User: The target is the damage-inducible protein DinB from a Spirochaetales bacterium: MTALAILKKWVDYNEQVNRDVEKILAPLSTGASPRWETPVGSFFKSAKGILNHIASSDLAWLRRFGDNGLAPSLKPLTADLPETGIGKILFNTWDEYVALRHKLDQAWKLFVAEIPESRLDENFTYTNFQGKSVTAPWVGLILHLLNHQTHHRGALSQILDEWGIDNDYSGMTRVWML

The starting design is a 67-residue minibinder: MTPEEKIARIKFLLERFIAEVKGGAAALREEMRHGFGKTKEQLLKEFAENVKDYAEYFIKEVKEVLA

In silico complex, binder last:
Amino acid sequence: MTALAILKKWVDYNEQVNRDVEKILAPLSTGASPRWETPVGSFFKSAKGILNHIASSDLAWLRRFGDNGLAPSLKPLTADLPETGIGKILFNTWDEYVALRHKLDQAWKLFVAEIPESRLDENFTYTNFQGKSVTAPWVGLILHLLNHQTHHRGALSQILDEWGIDNDYSGMTRVWML
Amino acid sequence: MTPEEKIARIKFLLERFIAEVKGGAAALREEMRHGFGKTKEQLLKEFAENVKDYAEYFIKEVKEVLA
């Protein structure tokens, strides 16, 4: 099995779980004090805040992949999406979130369909927060983002558990079962 | 909306605004570990601009409740 085939499975898993999150959170997005916006504990986040952070990271990186010529569809697909930034809120309503998340999941699917496997091992050099050059292979940066979704959905799962709402965002085997 | 419902809504909006500021600070902390091409000064300026946006949106919604 190739590295690219594994990435495609992970993208498929992330999309499936993102739809499951939508099913659970949709009824929590209504009313005068929607629960998806309710602040949670000392962790400084809400369910909406977690979803915004995931979406912001995905969008920023998908634009960077497009700007580096990894996949021709990424630039036009992301051109009309919101600007990203530290703490920038990309959506205010549930419907805006759903529209954005669906476009990001489509962009991920097109990205892994278009990227040549030979580009996965190529290095990318960028300047970090401290002004230092850092070099990593594209596959490592892609894995970081796929794992970033899983990591933050784990925080969302904990919030849902505290609310007594059944959920399961750990079962990646769903895209591997024959 | 009753006066009690308006008060409850405004309290919720205030708590959400505070959570947005704290969430933005958490995002800043993560970016400081993995930031790409931005200095600490640029990140802090960007965060401050976004806190202003949180406050403006909060004020807008409070005005709608009180209208």
């Amino acid at each position: 099995m190739t590295a690219l085939a594994i990435l495609k499975k992970w993208v498929d898993y992330n999309e499936q779980v993102n739809r499951d999150v939508e099913k659970i959170l949709a009824p929590l997005s209504t009313g005068a004090s929607p629960r998806w916006e309710t602040p949670v504990g000392s962790f400084f986040k809400s369910a909406k805040g977690i979803l915004n952070h995931i979406a912001s990271s995905d969008l920023a990186w998908l634009r960077r992949f497009g700007d580096n010529g990894l996949a021709p569809s990424l630039k036009p697909l992301t051109a009309d999406l919101p600007e990203t930034g530290i703490g920038k809120i990309l959506f205010n309503t549930w419907d805006e979130y759903v529209a954005l998340r669906h476009k990001l999941d489509q962009a991920w699917k097109l990205f892994v369909a278009e990227i040549p496997e030979s580009r996965l091992d190529e290095n990318f050099t960028y300047t970090n927060f401290q002004g230092k050059s850092v070099t990593a292979p594209w596959v490592g940066l892609i894995l970081h983002l796929l794992n970033h979704q899983t990591h933050h959905r784990g925080a969302l799962s904990q919030i849902l558990d505290e609310w007594g709402i059944d959920n399961d965002y750990s079962g990646m085997t769903r895209v591997w079962m024959l | 909306m009753t006066p009690e419902e308006k008060i409850a809504r405004i309290k919720f909006l205030l708590e959400r605004f505070i959570a947005e500021v704290k969430g933005g600070a958490a995002a800043l902390r993560e970016e400081m570990r993995h930031g790409f091409g931005k200095t600490k000064e640029q990140l802090l300026k960007e965060f401050a601009e976004n806190v202003k946006d949180y406050a403006e949106y909060f004020i807008k919604e409070v005005k709608e409740v009180l209208a």

Where does it sit?

Reply: The binder is two helices joined by a loop. Its first helix runs along target residues Ala32 to Pro39, its loop reaches target Trp61 and Tyr126 to Phe129, and both helices meet the target loop from Ile86 to Asn92. All structures and binding outcomes here are predictions from modeled complexes, not measurements.

User: True or false: mutating the binder's lysine 22 to glutamate and threonine 39 to proline would boost its affinity.

Reply: True, predicted affinity goes up, and this becomes the running best. In the first helix, Lys22 has no steady partner, whereas Glu22 rests against target Lys45, whose charge it complements. Binder Pro39, like the threonine, only grazes target Phe129 but may stiffen the loop. Elsewhere, binder Asp53 gains a salt bridge with target Lys88, while binder Ala26 and Phe36 reach target Phe44 and His144, respectively. Either mutation could be responsible.

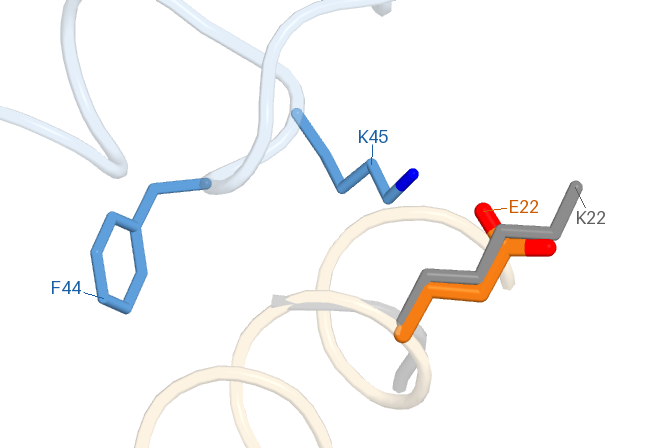
Lysine 22 to glutamate near target Phe44 and Lys45, with the old side chain gray, the new one orange and target residues blue. In every panel, a dashed line is a polar contact in that particular model; the description keeps to bonds found in a majority of the models.

User: Would arginine 9 to glycine, with alanine 26 to methionine, strengthen the binder's grip?

Reply: No, the modeled grip weakens, so the running best stays. Binder Arg9 hydrogen-bonds to the backbone of target Ala32; glycine loses that link and may loosen the first helix. Binder Met26 meets target Phe43 and Phe44 just as alanine does, so its extra bulk finds no new partner.

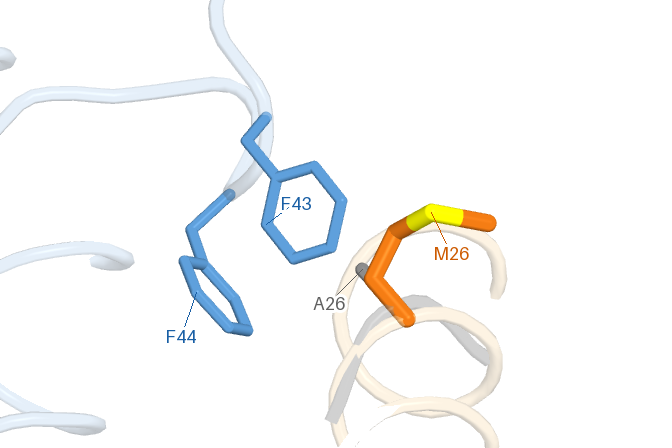
Alanine 26 to methionine beside target Phe43 and Phe44.

User: How would phenylalanine 12 to valine and lysine 40 to arginine change the binder's engagement?

Reply: Predicted engagement weakens sharply, and the pair is dropped. Binder Phe12 lies across target Ser33, Pro34, Glu37 and Thr38, and Lys40, in the second helix, leans on target Phe129. The mutant cannot be placed reliably, so its contacts are unknown. Valine may be too short to cover that patch, though the arginine could also contribute.

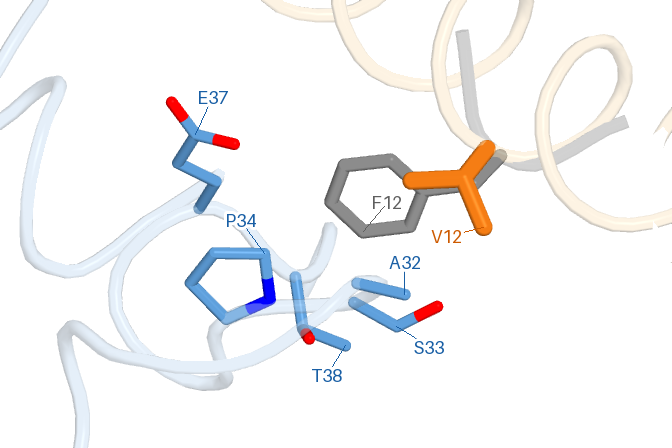
Phenylalanine 12 to valine near target Ser33, Pro34, Glu37 and Thr38.

User: True or false: phenylalanine 47 to lysine plus tyrosine 54 to phenylalanine would raise affinity.

Reply: False; predicted affinity falls steeply, and neither is kept. In the running best's second helix, Phe47 presses on target Ile86, while Tyr54 covers target Gly87 and Ile89 and hydrogen-bonds to the Gly87 backbone. No trustworthy arrangement emerges for the mutant. Placing a charge beside a hydrophobic residue and removing the tyrosine hydroxyl are both plausible costs.

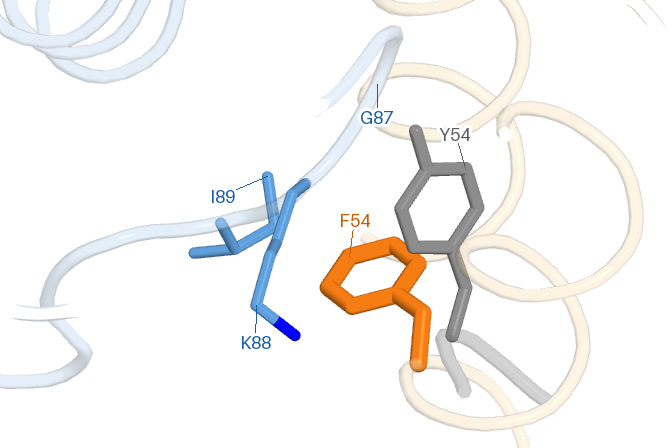
Tyrosine 54 to phenylalanine beside target Gly87, Lys88 and Ile89.

User: Would glutamate 22 to arginine and leucine 43 to tryptophan tighten the hold?

Reply: No, the computed hold loosens, and the running best stands. Binder Arg22 still touches target Lys45, now with a like charge. In the second helix, Trp43 keeps leucine's partners, target Ile86 and Phe129, but binder Glu46 loses its hydrogen bond to the Ile86 backbone. The large ring may crowd that spot.

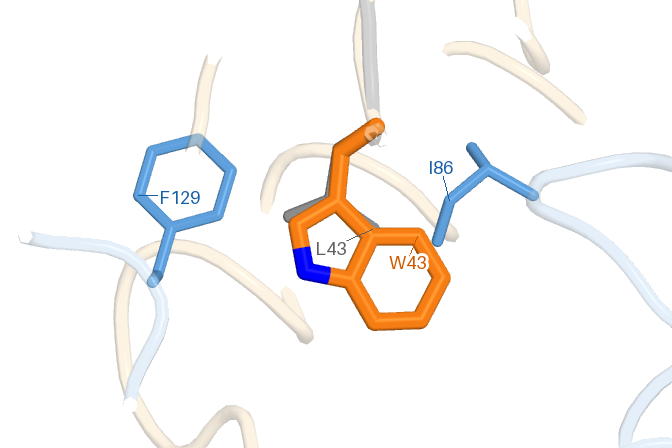
Leucine 43 to tryptophan beside target Ile86 and Phe129.

User: How would phenylalanine 12 to tyrosine and phenylalanine 36 to tyrosine affect engagement?

Reply: They weaken it in the prediction and are set aside. Binder Tyr12 gains hydrogen bonds to target Glu37 and the Pro34 backbone but leaves Thr38. In the binder's loop, Tyr36 keeps target Tyr126 and His144 and bonds through its backbone to Arg64, but gives up Trp61 and Leu141. The new polar links apparently do not repay the lost nonpolar contact.

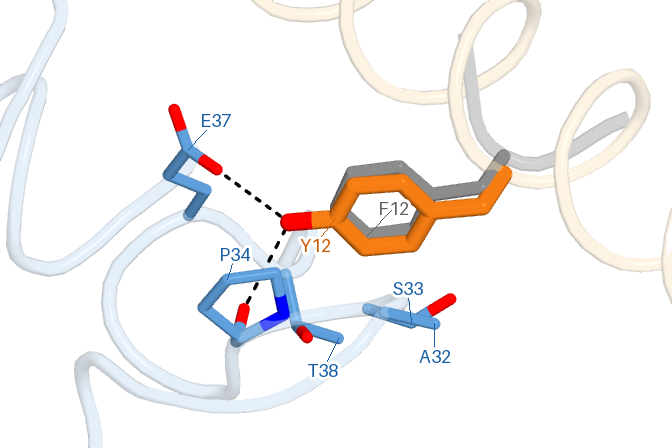
Phenylalanine 12 to tyrosine near target Ser33, Pro34, Glu37 and Thr38.

User: True or false: glutamate 22 to lysine with leucine 43 to methionine would improve affinity.

Reply: False; predicted affinity stays level, so nothing changes hands. Binder Lys22 still touches target Lys45, and flexible Met43 meets target Ile86 and Phe129 as leucine does. Unless the two effects cancel, the charge at binder position 22 matters little, which casts more suspicion on the earlier tryptophan.

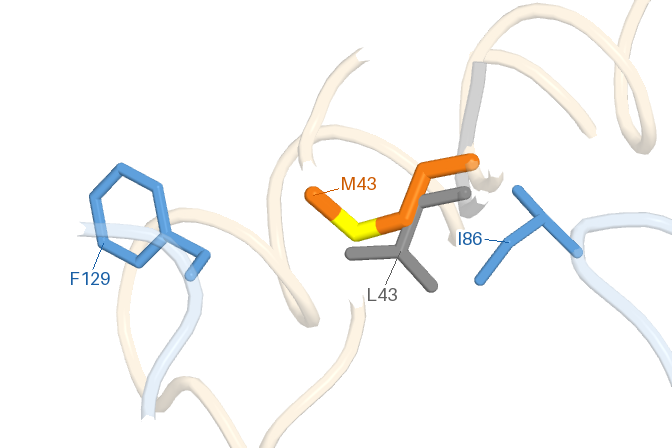
Leucine 43 to methionine beside target Ile86 and Phe129.

User: Would arginine 16 to serine and glutamate 22 to glutamine strengthen binding?

Reply: No, they weaken predicted binding and are discarded. Binder Arg16, in the first helix, forms a salt bridge with target Glu37, despite sitting near positively charged Lys48. Serine merely brushes target Glu37 and Pro39. Binder Phe12 also loses target Pro34, and binder Tyr57 loses target Asn92. Since Gln22 stays against target Lys45, the missing salt bridge is the likelier cause.

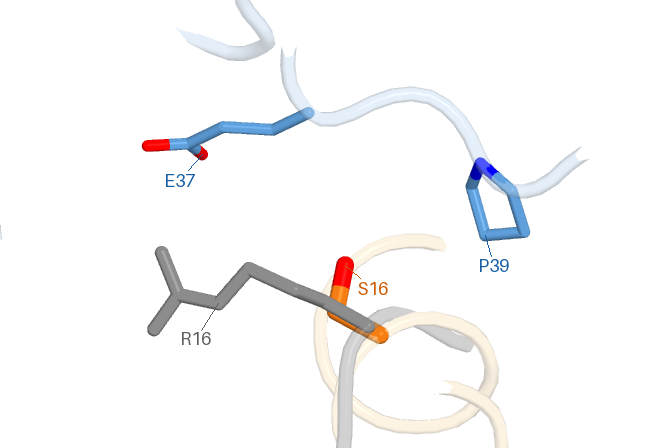
Arginine 16 to serine near target Glu37 and Pro39.

User: How would phenylalanine 36 to methionine and asparagine 50 to serine change engagement?

Reply: They strengthen modeled engagement, giving a new running best. Binder Met36 keeps target Trp61, trades Tyr126, Leu141 and His144 for Ala60 and Arg64, and makes a backbone hydrogen bond to Arg64. In the second helix, Ser50 keeps asparagine's bond to the target's Ile86 backbone and adds one to the Lys88 backbone. A short polar side chain may fit that loop more closely, but this round cannot divide the credit.

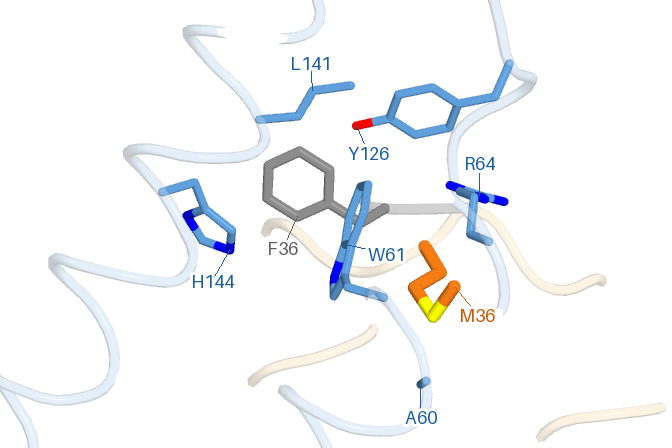
Phenylalanine 36 to methionine among target Ala60, Trp61, Arg64, Tyr126, Leu141 and His144.

User: True or false: glutamate 15 to alanine and glycine 37 to methionine would boost affinity.

Reply: False; computed affinity is about the same, and the running best remains. Binder position 15 hardly reaches target Pro39 either way. Binder Gly37 skims the target from Tyr126 to Phe129, whereas Met37 settles against Trp61, Arg64 and Tyr126. Meanwhile, binder Met36 loses target Ala60, Trp61 and its bond to Arg64, so one methionine seems simply to displace the other.

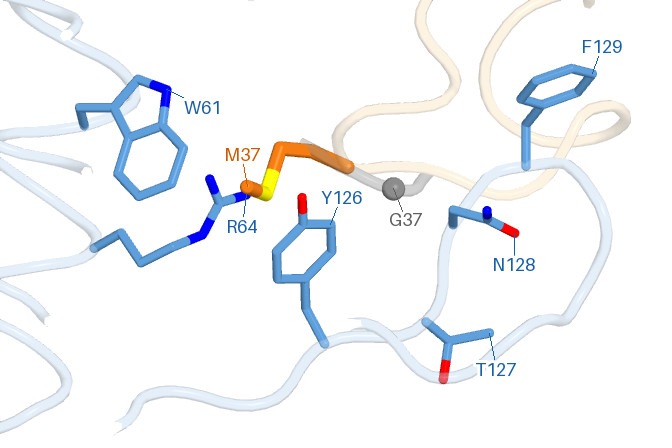
Glycine 37 to methionine near target Trp61, Arg64 and Tyr126 to Phe129.

User: Would phenylalanine 12 to arginine, with arginine 29 to lysine, strengthen the grip?

Reply: No, predicted binding stays roughly where it was, and neither is adopted. Binder Arg12 replaces the ring's broad contact with a hydrogen bond to target Ser33, while position 29 remains at the fringe of target Phe43. Binder Arg9 loses target Ala32, and binder Arg16 fits less snugly against target Glu37. The contacts don't explain why this is tolerated, but a ring at position 12 appears not to be essential.

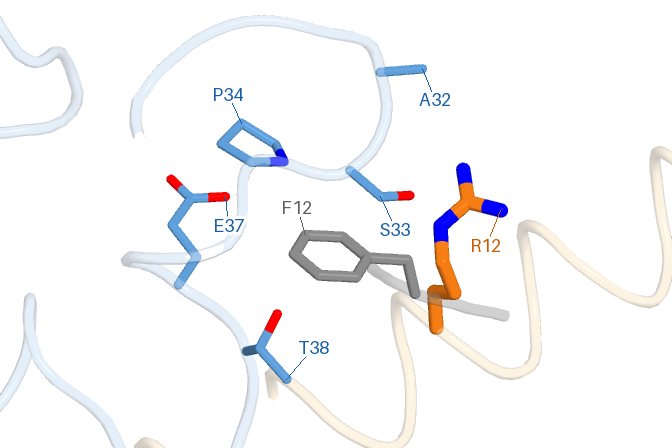
Phenylalanine 12 to arginine near target Ser33, Pro34, Glu37 and Thr38.

User: How would alanine 27 to lysine and phenylalanine 47 to leucine alter engagement?

Reply: Engagement is predicted to weaken, so both are dropped. Binder Ala27 sits just shy of target Phe44, His53, Ile86 and Gly87, and lysine extends to His53. Binder Leu47 still meets target Ile86. However, binder Glu22, Leu28 and Met36 lose target Lys45, Ile86 and Ala60, respectively. The long lysine may nudge the first helix aside, or leucine may support it less well than phenylalanine.

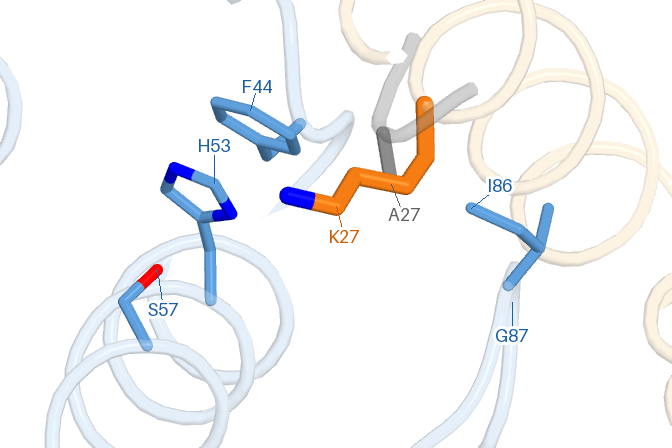
Alanine 27 to lysine near target Phe44, His53, Ile86 and Gly87.

User: True or false: alanine 19 to glycine plus glutamate 20 to leucine would increase affinity.

Reply: False; modeled affinity holds level, and the running best stays. Binder Gly19 gives up alanine's contact with target Pro39, while Leu20 takes over glutamate's contact with target Ile89. Binder Arg9 gains a bond to target Ser33, but packing against target Ala32, Pro34 and Asn92 fades. A better hydrophobic match at Ile89 might offset these losses.

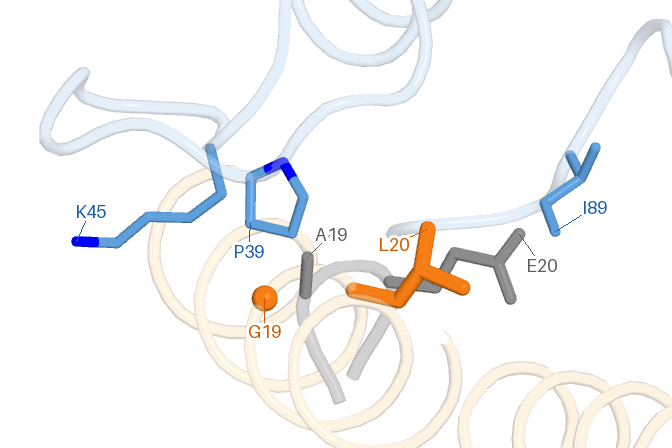
Alanine 19 to glycine and glutamate 20 to leucine near target Pro39, Lys45 and Ile89.

User: Would leucine 43 to alanine and tyrosine 57 to arginine strengthen the hold?

Reply: Yes, predicted binding strengthens, and this becomes the running best. Binder Ala43 keeps target Phe129 but releases Ile86, which binder Lys38 now touches. Binder Arg57 hydrogen-bonds to target Asn92, where tyrosine only rests, although it nears the like charge of target Lys48. Binder Met32 and Gly37 gain backbone bonds to target Gln130 and Arg64, respectively, while some packing on target Thr38, Ala60 and Arg64 goes. The smaller alanine may let the binder's loop settle differently.

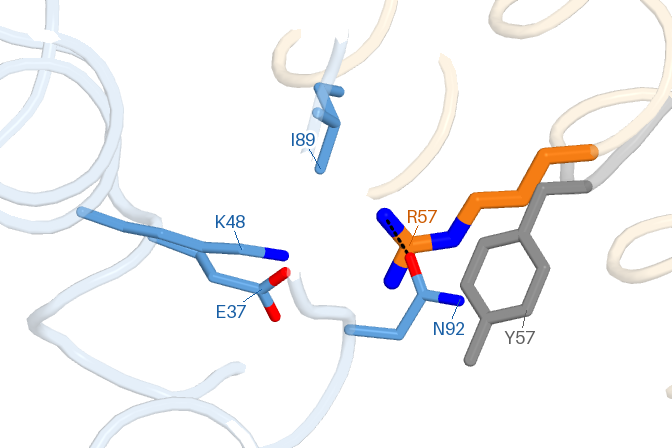
Tyrosine 57 to arginine near target Glu37, Lys48, Ile89 and Asn92.

User: How would alanine 26 to proline and arginine 33 to glutamine change engagement?

Reply: Computed engagement weakens greatly, and the pair is rejected. Binder Pro26 keeps alanine's partners, target Phe43 and Phe44, and Gln33 loses only a faint touch on Phe43. Binder Glu30 even gains a hydrogen bond to target His148. These contacts don't account for the drop, but proline lacks the backbone hydrogen a helix needs and may distort it.

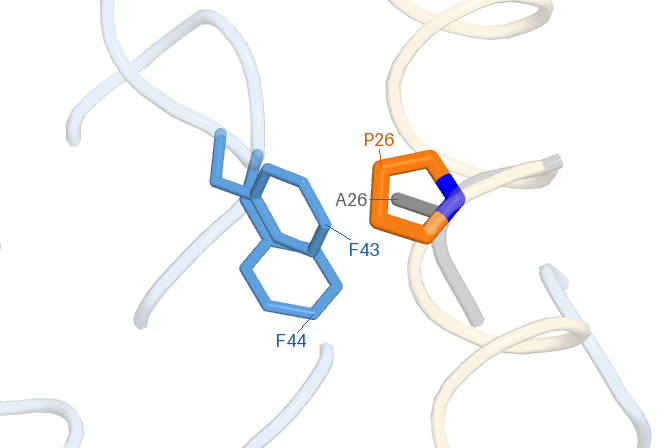
Alanine 26 to proline beside target Phe43 and Phe44.

User: True or false: alanine 26 to proline, paired with lysine 38 to methionine, would boost affinity.

Reply: False; predicted affinity again drops steeply, leaving the running best in place. In the binder's loop, Met38 preserves lysine's contact with target Ile86 and its backbone bond to target Phe129. Binder Pro26 and Glu30 behave as in the previous round. Two large losses sharing the proline point to it as the likely cause.

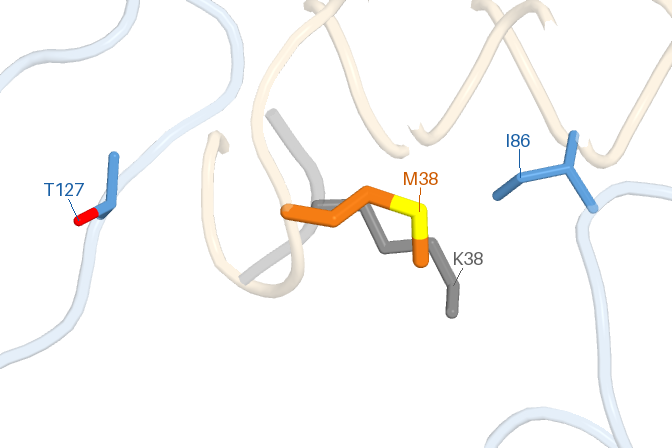
Lysine 38 to methionine near target Ile86 and Thr127.

User: Would glutamate 15 to alanine and lysine 40 to glutamate improve the grip?

Reply: No, the modeled grip is about the same, and neither is carried forward. Binder Ala15 remains marginal to target Pro39. Binder Glu40, like lysine, lies against target Phe129 and bonds to it backbone to backbone, although binder Lys38 loses its own such bond. A main-chain link needs no particular charge, which may explain the tolerance.

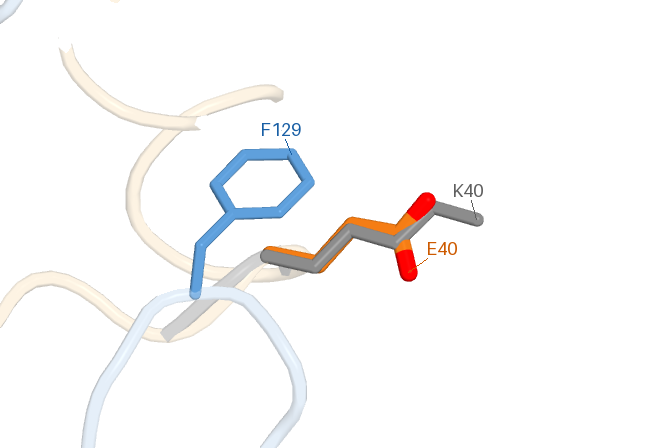
Lysine 40 to glutamate beside target Phe129.

User: How would methionine 36 to phenylalanine and arginine 57 to tyrosine affect engagement?

Reply: They leave predicted engagement essentially unchanged, so the running best stays. Binder Phe36 adds target Tyr126 and Leu141 to methionine's current partners, Trp61 and His144, and takes over the Arg64 backbone bond from binder Gly37. Binder Tyr57 trades the hydrogen bond to target Asn92 for packing, and binder Lys38 loses its bond to target Phe129. Both mutations restore starting residues, hinting that Ser50 and Ala43 drive the earlier gains, though neither is tested alone.

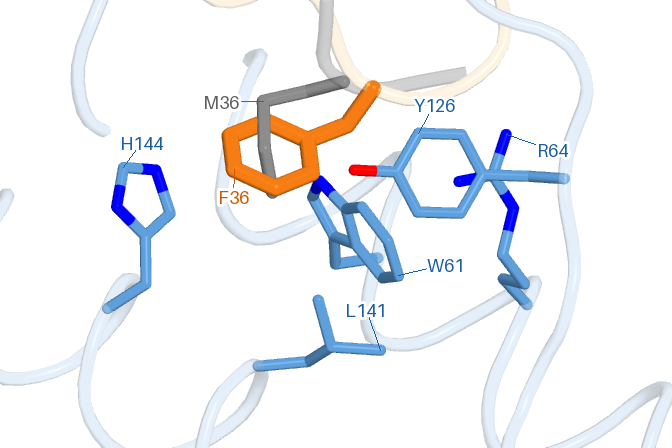
Methionine 36 to phenylalanine among target Trp61, Arg64, Tyr126, Leu141 and His144.

User: Which design comes out best overall?

Reply: The one from round 14, which is predicted to bind far better than the start, with a confidently modeled interface. It carries Glu22, Met36, Pro39, Ala43, Ser50 and Arg57.

Its sequence is: MTPEEKIARIKFLLERFIAEVEGGAAALREEMRHGMGKPKEQALKEFAESVKDYAERFIKEVKEVLA

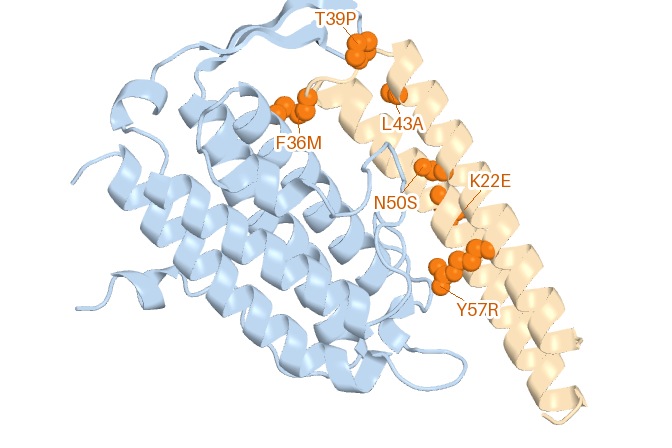
The whole final complex, with the target pale blue, the binder pale orange and side chains that differ from the start as orange spheres.

User: What does this target want from a binder?

Reply: Every mutation comes paired, so single-position lessons are inferences. Around the target's Ile86 loop, the predictions favor hydrophobic cover from binder Leu28 and Phe47, backbone-directed hydrogen bonds from Glu46, Ser50 and Tyr54, and an acidic Asp53 facing target Lys88. Near target Phe129, they favor main-chain bonds from the binder and a small residue at position 43. Binder position 36 suits methionine or phenylalanine against target Trp61.

Along the binder's first helix, they favor Arg9 reaching target Ala32, Arg16 pairing with target Glu37, phenylalanine or possibly arginine at 12, and alanine at 26 and 27. Binder positions 15, 22, 40 and 57 look more forgiving.

The predictions argue most strongly against proline at binder position 26 and against the pairs containing Val12 or Lys47 with Phe54. They also disfavor the pairs that bring tryptophan to 43, serine to 16, or tyrosine to 12 and 36.